Shaping an antibody Fv against cytochrome c oxidase Cbb3

How can an antibody grip a surface where oily side chains lie among charges and polar backbone groups? It has to cover the former without stranding the latter away from water or a partner. That is the problem at this helix-and-loop site on cytochrome c oxidase Cbb3 from Candidatus Rokubacteria bacterium.

The target sequence: MIRILALTVALSLGPAVAWAQDRAAEAAQIFASTCGFCHQDGGRAAGRGPKLAGTDRPDDYLLNRIRVGKEGAMPAFGRALSEAQLRALVAYIRSLKDDAR

The starting Fv: VH: QVQLQQPGAELVKPGASVRLSCKASGYTFTDSFMYWVRQRPGQGLQSIGGIYPVTDKTNFNERFKTKATLTVDKSSSIAYLQLNSLTSEDSAVYYCTRYPGPEDPTWDVYWGQGTLVTVSA VL: DIQMTQTTSSLSASLGDRVTISCRASQDIIIALNWYQQKPDGTVKLLIYYASYLQSGVSSRFSGSGSGTDYSLTIKNLEQEDIATYFCQQLNPNSSTFGGGTKLEIK

Modelled complex:
Amino acid sequence: MIRILALTVALSLGPAVAWAQDRAAEAAQIFASTCGFCHQDGGRAAGRGPKLAGTDRPDDYLLNRIRVGKEGAMPAFGRALSEAQLRALVAYIRSLKDDAR
Amino acid sequence: QVQLQQPGAELVKPGASVRLSCKASGYTFTDSFMYWVRQRPGQGLQSIGGIYPVTDKTNFNERFKTKATLTVDKSSSIAYLQLNSLTSEDSAVYYCTRYPGPEDPTWDVYWGQGTLVTVSA
Amino acid sequence: DIQMTQTTSSLSASLGDRVTISCRASQDIIIALNWYQQKPDGTVKLLIYYASYLQSGVSSRFSGSGSGTDYSLTIKNLEQEDIATYFCQQLNPNSSTFGGGTKLEIK
């Protein structure tokens, strides 16, 4: 009767894992070309913007900051990037290892 | 008022090195970034690289990684660009340019007036 | 490296005109682009950051637009002080590049 566990329903991770890897690669490319001038070393060093690796800001804070920016400091990306791309950038930031420990 | 003071000109011989200075005033030197750009006669701007005075971390465009060295003197608020093994192709105006750091309220980018480097026998 | 192309190297216009200076990137740079003015005396000033954000203290006669690979700087109601060379810059920290510049002259 372990077949009842099939009601947790075929959470096929094969295609989902492939799509997650594609989104992660896209986010890294967007970060390098668009964010990296201000958040240097792929987000591991400061530039115009702060170091992001090891940030204690919650995901909703990061998402909103990228979406709406901060006048005079950081441009708003809510019109230039899709919501999915914004969330992928937050995931990218969260994945950063802080090498300065 | 922000000022980036650069010497007007430097005359140097081929094969020599030169160290160009950029003295900053009117802002907190360690809260900002210093970048260097050159402009050869009749040509556009070429980015050389930049330095963050707080950490001394540098970045360079690839073509300048062995040509240029960037340093700062935090106590004097001076940024330095050292150019090595000079040739006539290095004759150009060299600008320092200050970019705002994370604590600045605005996108205040300032450029020095440039130092004309002439490489001549 | 990302190449920035300003195909118009020189532009002549009259006082009061509206002019548009174009800049194209070799790949999508997602608004990571600044515009600069270099006066004939060599003085350089930031006009526009991140494609469309007007720098503090810059005249509202200047505006920037674009996305993806195609970007523009527009100057309306052209004045004598606008005689300058205009450069775009893409903002990748390890490979930042400038366009070749567009020299604006008043006829």
């Amino acid at each position: 009767m372990i077949r009842i566990l099939a009601l947790t329903v075929a959470l096929s991770l094969g295609p989902a894992v492939a799509w997650a890897q594609d989104r992660a690669a896209e986010a890294a490319q967007i970060f390098a070309s668009t964010c990296g001038f201000c958040h240097q070393d792929g987000g591991r060093a400061a530039g115009r913007g702060p170091k992001l690796a090891g940030t204690d800001r919650p995901d909703d804070y990061l998402l909103n900051r990228i979406r709406v920016g901060k006048e005079g400091a950081m441009p708003a990306f809510g019109r230039a990037l899709s919501e999915a791309q914004l969330r992928a950038l937050v995931a990218y930031i969260r994945s950063l290892k802080d090498d300065a420990r | 008022q922000v000022q980036l003071q650069q010497p007007g000109a430097e005359l140097v011989k081929p094969g020599a090195s030169v160290r160009l200075s950029c003295k900053a005033s009117g802002y907190t030197f360690t809260d900002s970034f210093m970048y260097w750009v050159r402009q050869r006669p009749g040509q556009g701007l070429q980015s050389i690289g930049g330095i963050y005075p707080v950490t001394d971390k540098t970045n360079f465009n690839e073509r300048f990684k062995t040509k240029a060295t960037l340093t700062v003197d935090k106590s004097s608020s001076i940024a330095y660009l050292q150019l090595n093994s000079l040739t006539s192709e290095d004759s150009a105006v060299y600008y320092c340019t200050r970019y705002p750091g994370p604590e600045d309220p605005t996108w205040d980018v300032y450029w020095g007036q440039g130092t004309l480097v002439t490489v001549s026998a | 490296d990302i190449q920035m192309t300003q195909t118009t190297s020189s532009l002549s216009a009259s006082l009061g005109d509206r002019v548009t200076i174009s800049c194209r990137a070799s790949q999508d740079i997602i608004i990571a682009l600044n515009w600069y003015q270099q006066k004939p005396d060599g003085t350089v000033k930031l006009l526009i950051y991140y494609a469309s954000y007007l720098q503090s203290g810059v005249s509202s006669r200047f505006s920037g637009s674009g996305s993806g690979t195609d970007y523009s700087l527009t100057i309306k109601n052209l004045e004598q002080e606008d005689i300058a060379t205009y450069f775009c810059q893409q903002l990748n920290p390890n490979s930042s590049t400038f366009g070749g510049g567009t020299k604006l002259e008043i006829k």

All structures and binding outcomes here are computed, not measured. Antibody residues are marked heavy or light, and numbering is sequential along each chain, following no antibody scheme. Each mutant is built on the running best, initially the starting Fv.

Is heavy Y35D/light L91S predicted to outperform the running best? Both original residues rest against target F37, and heavy Y35 also hydrogen-bonds to target Q40. No, it is predicted to underperform badly, and no reliable bound structure emerges. Small polar side chains probably make poor cover for an aromatic ring, though either swap could be responsible.

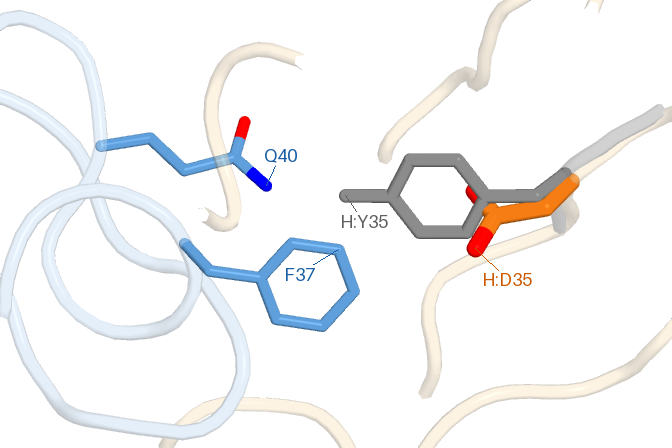
Heavy Y35D overlaid on the earlier pose near target F37 and Q40, with the old side chain gray, the new one orange and target residues blue. The close-ups each come from a single predicted structure, whose polar contacts are dashed; a bond that most other predictions lack is treated as absent in the text.

What is the expected outcome of heavy G101A/light I31F? Heavy G101 hydrogen-bonds through its backbone to target R48, while light I31 lies against target F77. Binding is predicted to be severely impaired, and the Fv cannot be placed with confidence. Both swaps add bulk, which might distort CDR-H3 or crowd the target's phenylalanine.

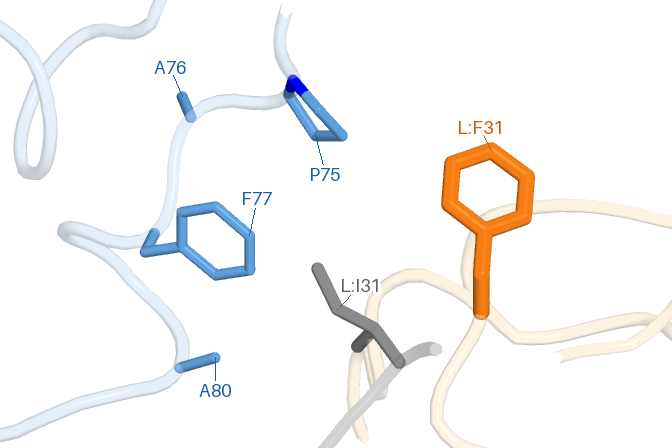
Light I31F with target P75, A76, F77 and A80.

Should I expect light I30P/Y53L to boost binding? Light I30 nestles among target I30, T34 and L81, and light Y53 covers target P75 while hydrogen-bonding to the backbone of target A76. No, expect a steep decline. There is no dependable pose to inspect, but proline may bend CDR-L1 unfavorably, and leucine cannot supply tyrosine's hydrogen bond.

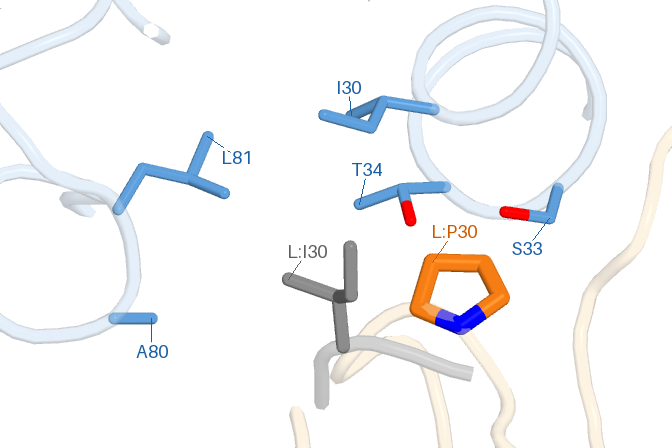
Light I30P overlaid on the earlier pose near target I30, T34 and L81.

What does heavy F33Y/light P93V do to predicted affinity? Heavy F33 touches target G47, and light P93 sits against target G36 and F37. It raises it, and this mutant becomes the running best. Heavy Y33 meets target Q40, with a backbone hydrogen bond. Light V93 contacts target A32 and G36 and bonds backbone to backbone with the former, plausibly because valine has the amide hydrogen that proline lacks. Heavy Y52 gains contact with target D41, while heavy Y35, N59 and G101 lose hydrogen bonds. Neither swap can be credited alone.

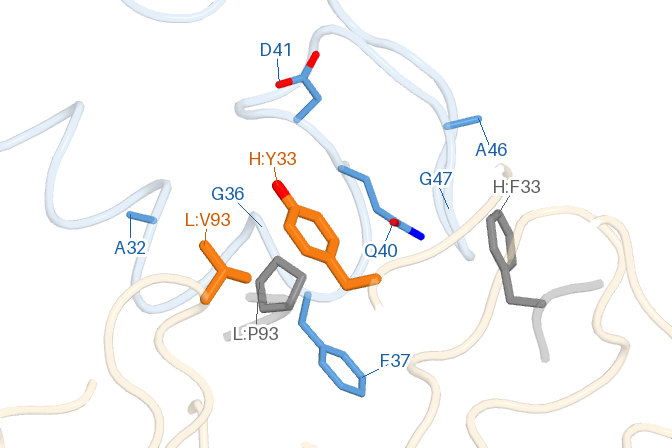
Light P93V and heavy F33Y with target A32, G36, F37, Q40 and G47.

Is heavy Y33P/T55S tolerated without loss of predicted affinity? Heavy Y33 holds target Q40, whereas heavy T55 only grazes target D41. No, predicted affinity falls. The proline hardly reaches target Q40, the serine has no lasting contact, and heavy Y52 lets go of target D41. Losing the tyrosine's packing and hydrogen bond seems the likelier cause.

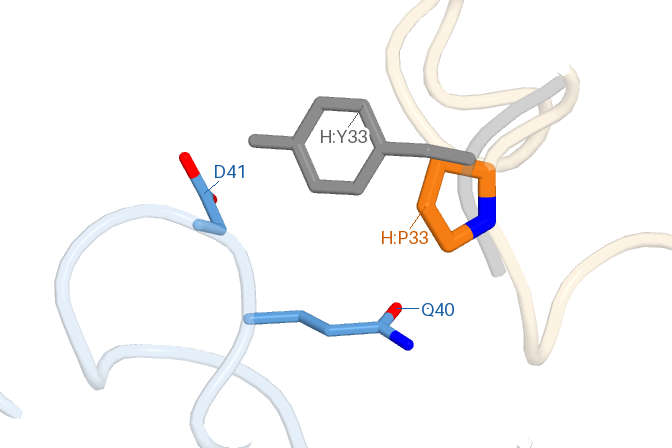
Heavy Y33P with target Q40 and D41.

Does heavy T106N/light L91E outperform the running best in the predictions? Heavy T106 makes a backbone hydrogen bond to target R48, and light L91 leans on target F37. No, it falls far short, with no trustworthy pose. Burying a carboxylate beside a nonpolar ring is probably costly, although the CDR-H3 swap may contribute.

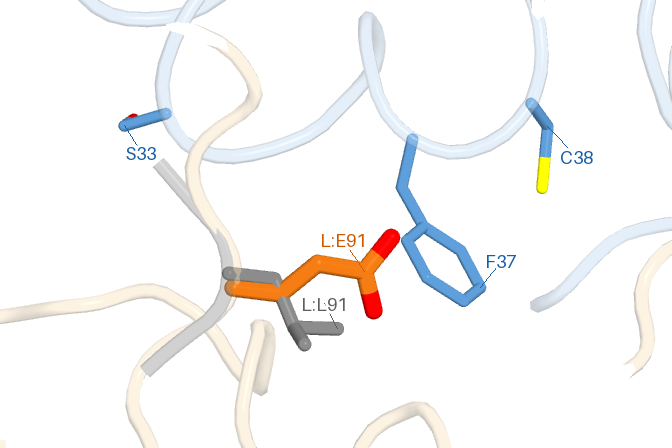
Light L91E overlaid on the earlier pose near target S33, F37 and C38.

What outcome is expected for heavy Y52I/light L91E? Heavy Y52 lies against target D41, and light L91 against target F37. Predicted binding is greatly impaired, and the placement is uncertain. Two mutants sharing this glutamate fare alike, which casts suspicion on it without clearing either companion swap.

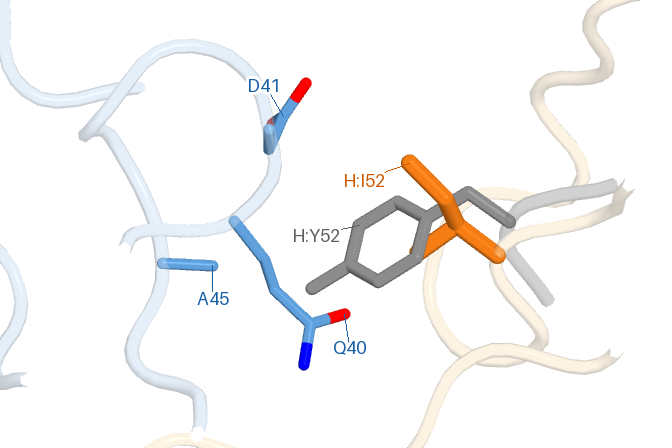
Heavy Y52I overlaid on the earlier pose near target Q40, D41 and A45.

Should I expect a boost from heavy P100I/light N92T? Heavy P100 contacts target F37 and R48 and hydrogen-bonds through its backbone to target Q40; light N92 touches target S33. No, expect a decline. The threonine keeps its contact, but the isoleucine merely skims target G47 and R48. Heavy P102 shifts toward target R48 and heavy T106 loses its bond there, suggesting that the original proline helps set the shape of CDR-H3.

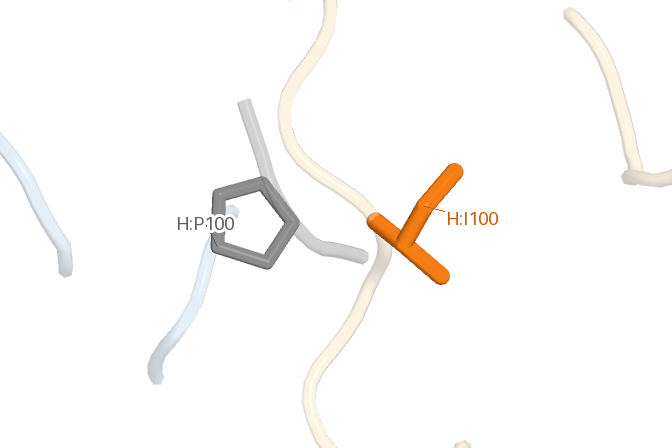
Heavy P100I, with the old binder overlaid on the new pose and no target residue near enough to draw.

What does heavy D104S/light Y50R do to computed affinity? Heavy D104 only brushes target R48, while light Y50 spans target T34, P75 and F77 and hydrogen-bonds to the threonine's backbone. It reduces it sharply, leaving no convincing bound structure. A flexible, charged arginine is probably a poor substitute for a flat ring on this largely nonpolar patch.

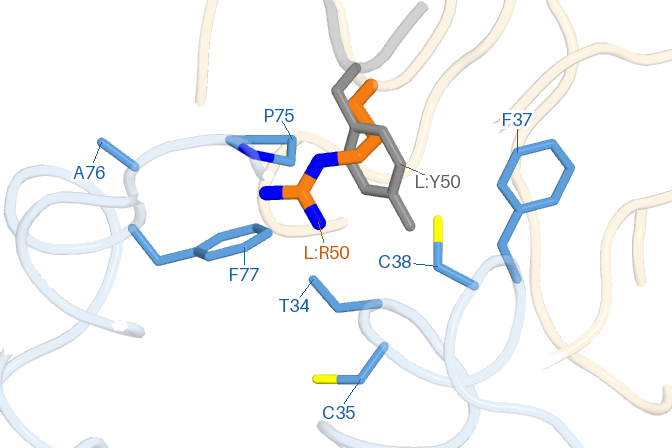
Light Y50R overlaid on the earlier pose near target T34, P75 and F77.

Is heavy V54W/G101Q tolerated without loss of modelled affinity? Heavy V54 just reaches target R101, and heavy G101 now has only glancing contact with target Q40, G47 and R48. Yes, modelled affinity is about unchanged, so the running best stays. The tryptophan settles against target R101, the glutamine remains marginal, and heavy T106 loses its bond to target R48. The gain and loss may cancel.

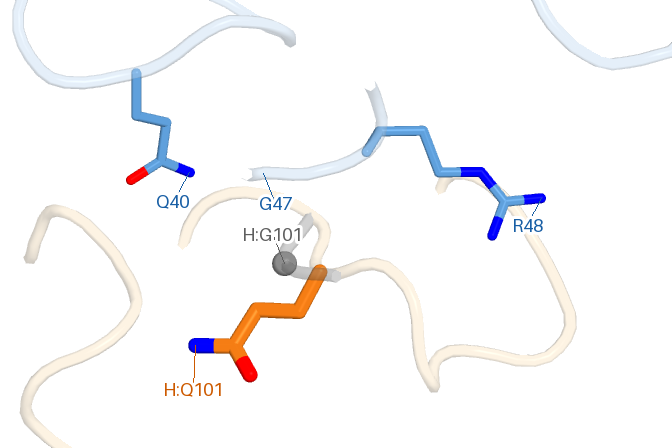
Heavy G101Q with target Q40, G47 and R48.

Is light Y50L/Y53T predicted to outperform the running best? These CDR-L2 tyrosines share target P75 and hydrogen-bond to the backbones of target T34 and A76, respectively. No, it is predicted to underperform by a wide margin, and no pose is reliable. The shorter replacements probably cannot reproduce the rings' coverage or reach those backbone groups.

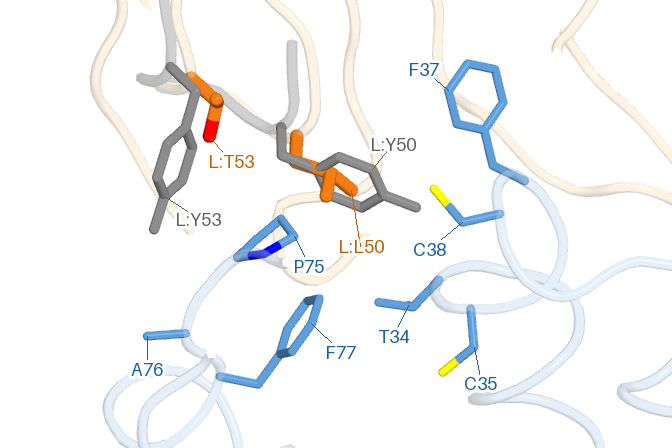
Light Y50L/Y53T overlaid on the earlier pose near target T34, P75, A76 and F77.

What is the expected outcome of heavy V54G/light A32S? Heavy V54 grazes target R101, and light A32 rests on target T34. Binding is predicted to improve, making this the running best. The glycine has no stable contact, but light S32 touches target S33 and hydrogen-bonds to its backbone. Heavy Y33 and Y35 gain contact with target F37 as heavy P100 loses it, and heavy Y33 trades its bond with target Q40 for one to the backbone of target D41. The serine's small hydroxyl is a plausible cause, though glycine may also relax CDR-H2.

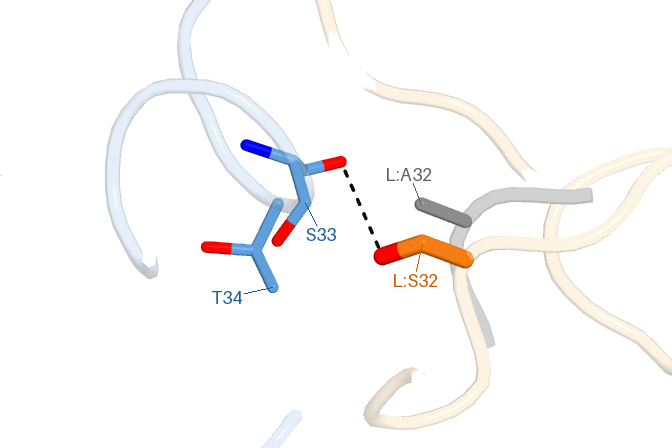
Light A32S with target S33 and T34.

Should I expect light S32A/N94S to boost binding? Light S32 bonds to the backbone of target S33, while light N94 scarcely meets target A32. No, expect a decline. The alanine returns to target T34 without that bond, light S94 stays peripheral, and heavy Y33, Y52 and P100 lose hydrogen bonds. Since heavy G54 remains, this supports a role for light S32, although the second swap prevents a clean test.

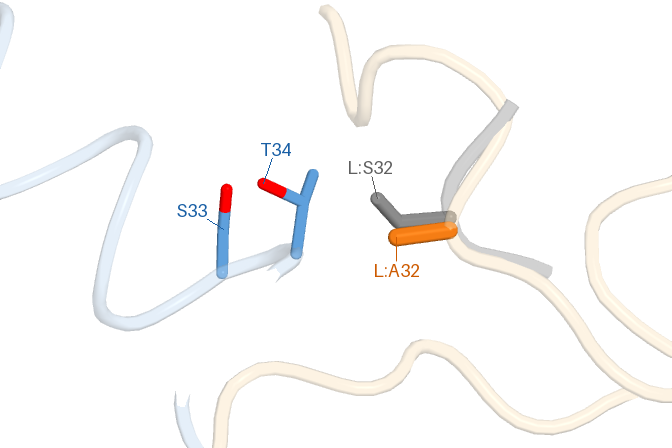
Light S32A with target S33 and T34.

What does heavy Y35F/P105N do to predicted affinity? Heavy Y35 abuts target F37, and the backbone of heavy P105 hydrogen-bonds to target R48. It reduces it greatly. Heavy F35 still meets target F37, but heavy N105 ends up loosely beside target K70 to A73, and heavy Y33, heavy Y52 and light S32 lose interactions. CDR-H3 may rearrange without its proline, though the missing hydroxyl could matter too.

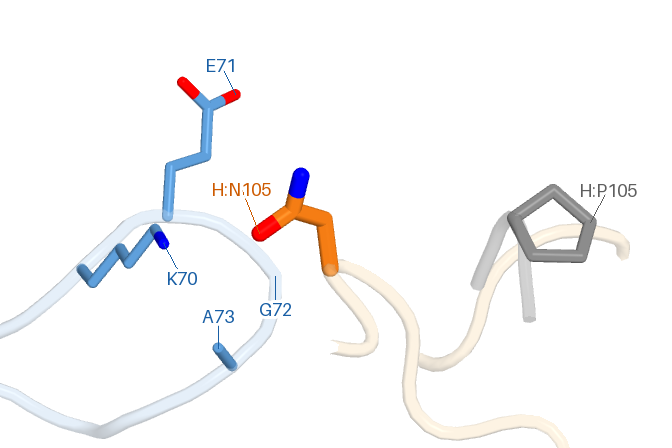
Heavy P105N, with the old binder overlaid on the new pose near target K70, E71, G72 and A73.

Is heavy S32P/light N92Y tolerated without loss of computed affinity? Heavy S32 lightly touches target Q40, and light N92 fits against target A32 and S33. No, computed affinity drops steeply, with no dependable contacts to explain why. Tyrosine may be too large beside the target helix, or proline may strain CDR-H1.

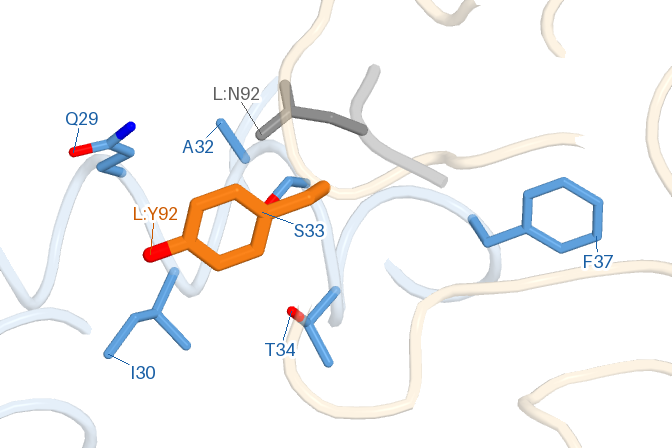
Light N92Y with target Q29, A32, S33 and F37.

Which design comes out best overall? It carries heavy F33Y/V54G and light A32S/P93V. It is predicted to bind far better than the starting Fv, with moderate confidence in its modelled interface.

Its sequence: VH: QVQLQQPGAELVKPGASVRLSCKASGYTFTDSYMYWVRQRPGQGLQSIGGIYPGTDKTNFNERFKTKATLTVDKSSSIAYLQLNSLTSEDSAVYYCTRYPGPEDPTWDVYWGQGTLVTVSA VL: DIQMTQTTSSLSASLGDRVTISCRASQDIIISLNWYQQKPDGTVKLLIYYASYLQSGVSSRFSGSGSGTDYSLTIKNLEQEDIATYFCQQLNVNSSTFGGGTKLEIK

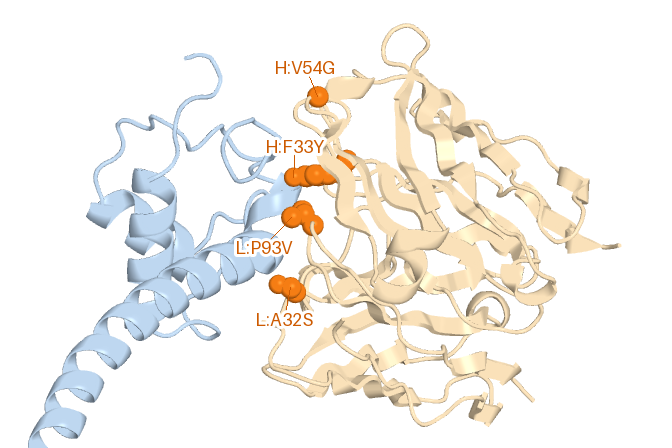
The whole final complex, with the target pale blue, the binder pale orange and side chains that differ from the start as orange spheres.

So what does this target want from a binder? The predictions favor aromatic and nonpolar cover for target F37, supplied by heavy Y33, Y35 and Y99 with light L91 and V93. They favor tyrosines at light 50 and 53 over target P75, and isoleucines at light 30 and 31 against the patch formed by target I30, F77 and L81. Along the target helix, they favor a small hydroxyl at light 32 and an available backbone amide at light 93.

On the polar side, the preferred model has heavy Y33 and Y52 engaging target Q40 and D41, with a salt bridge from heavy K57 to the aspartate. Target R48 is held by heavy W107 and the CDR-H3 backbone, apparently shaped by heavy P100 and P105. Heavy 54 seems to need no large side chain.

Because the swaps come in pairs, each warning is an inference. Still, the predictions argue against acidic residues beside target F37, replacing the CDR-L2 tyrosines, removing those CDR-H3 prolines, adding prolines to CDR-H1 or CDR-L1, and placing a bulky ring at light 92.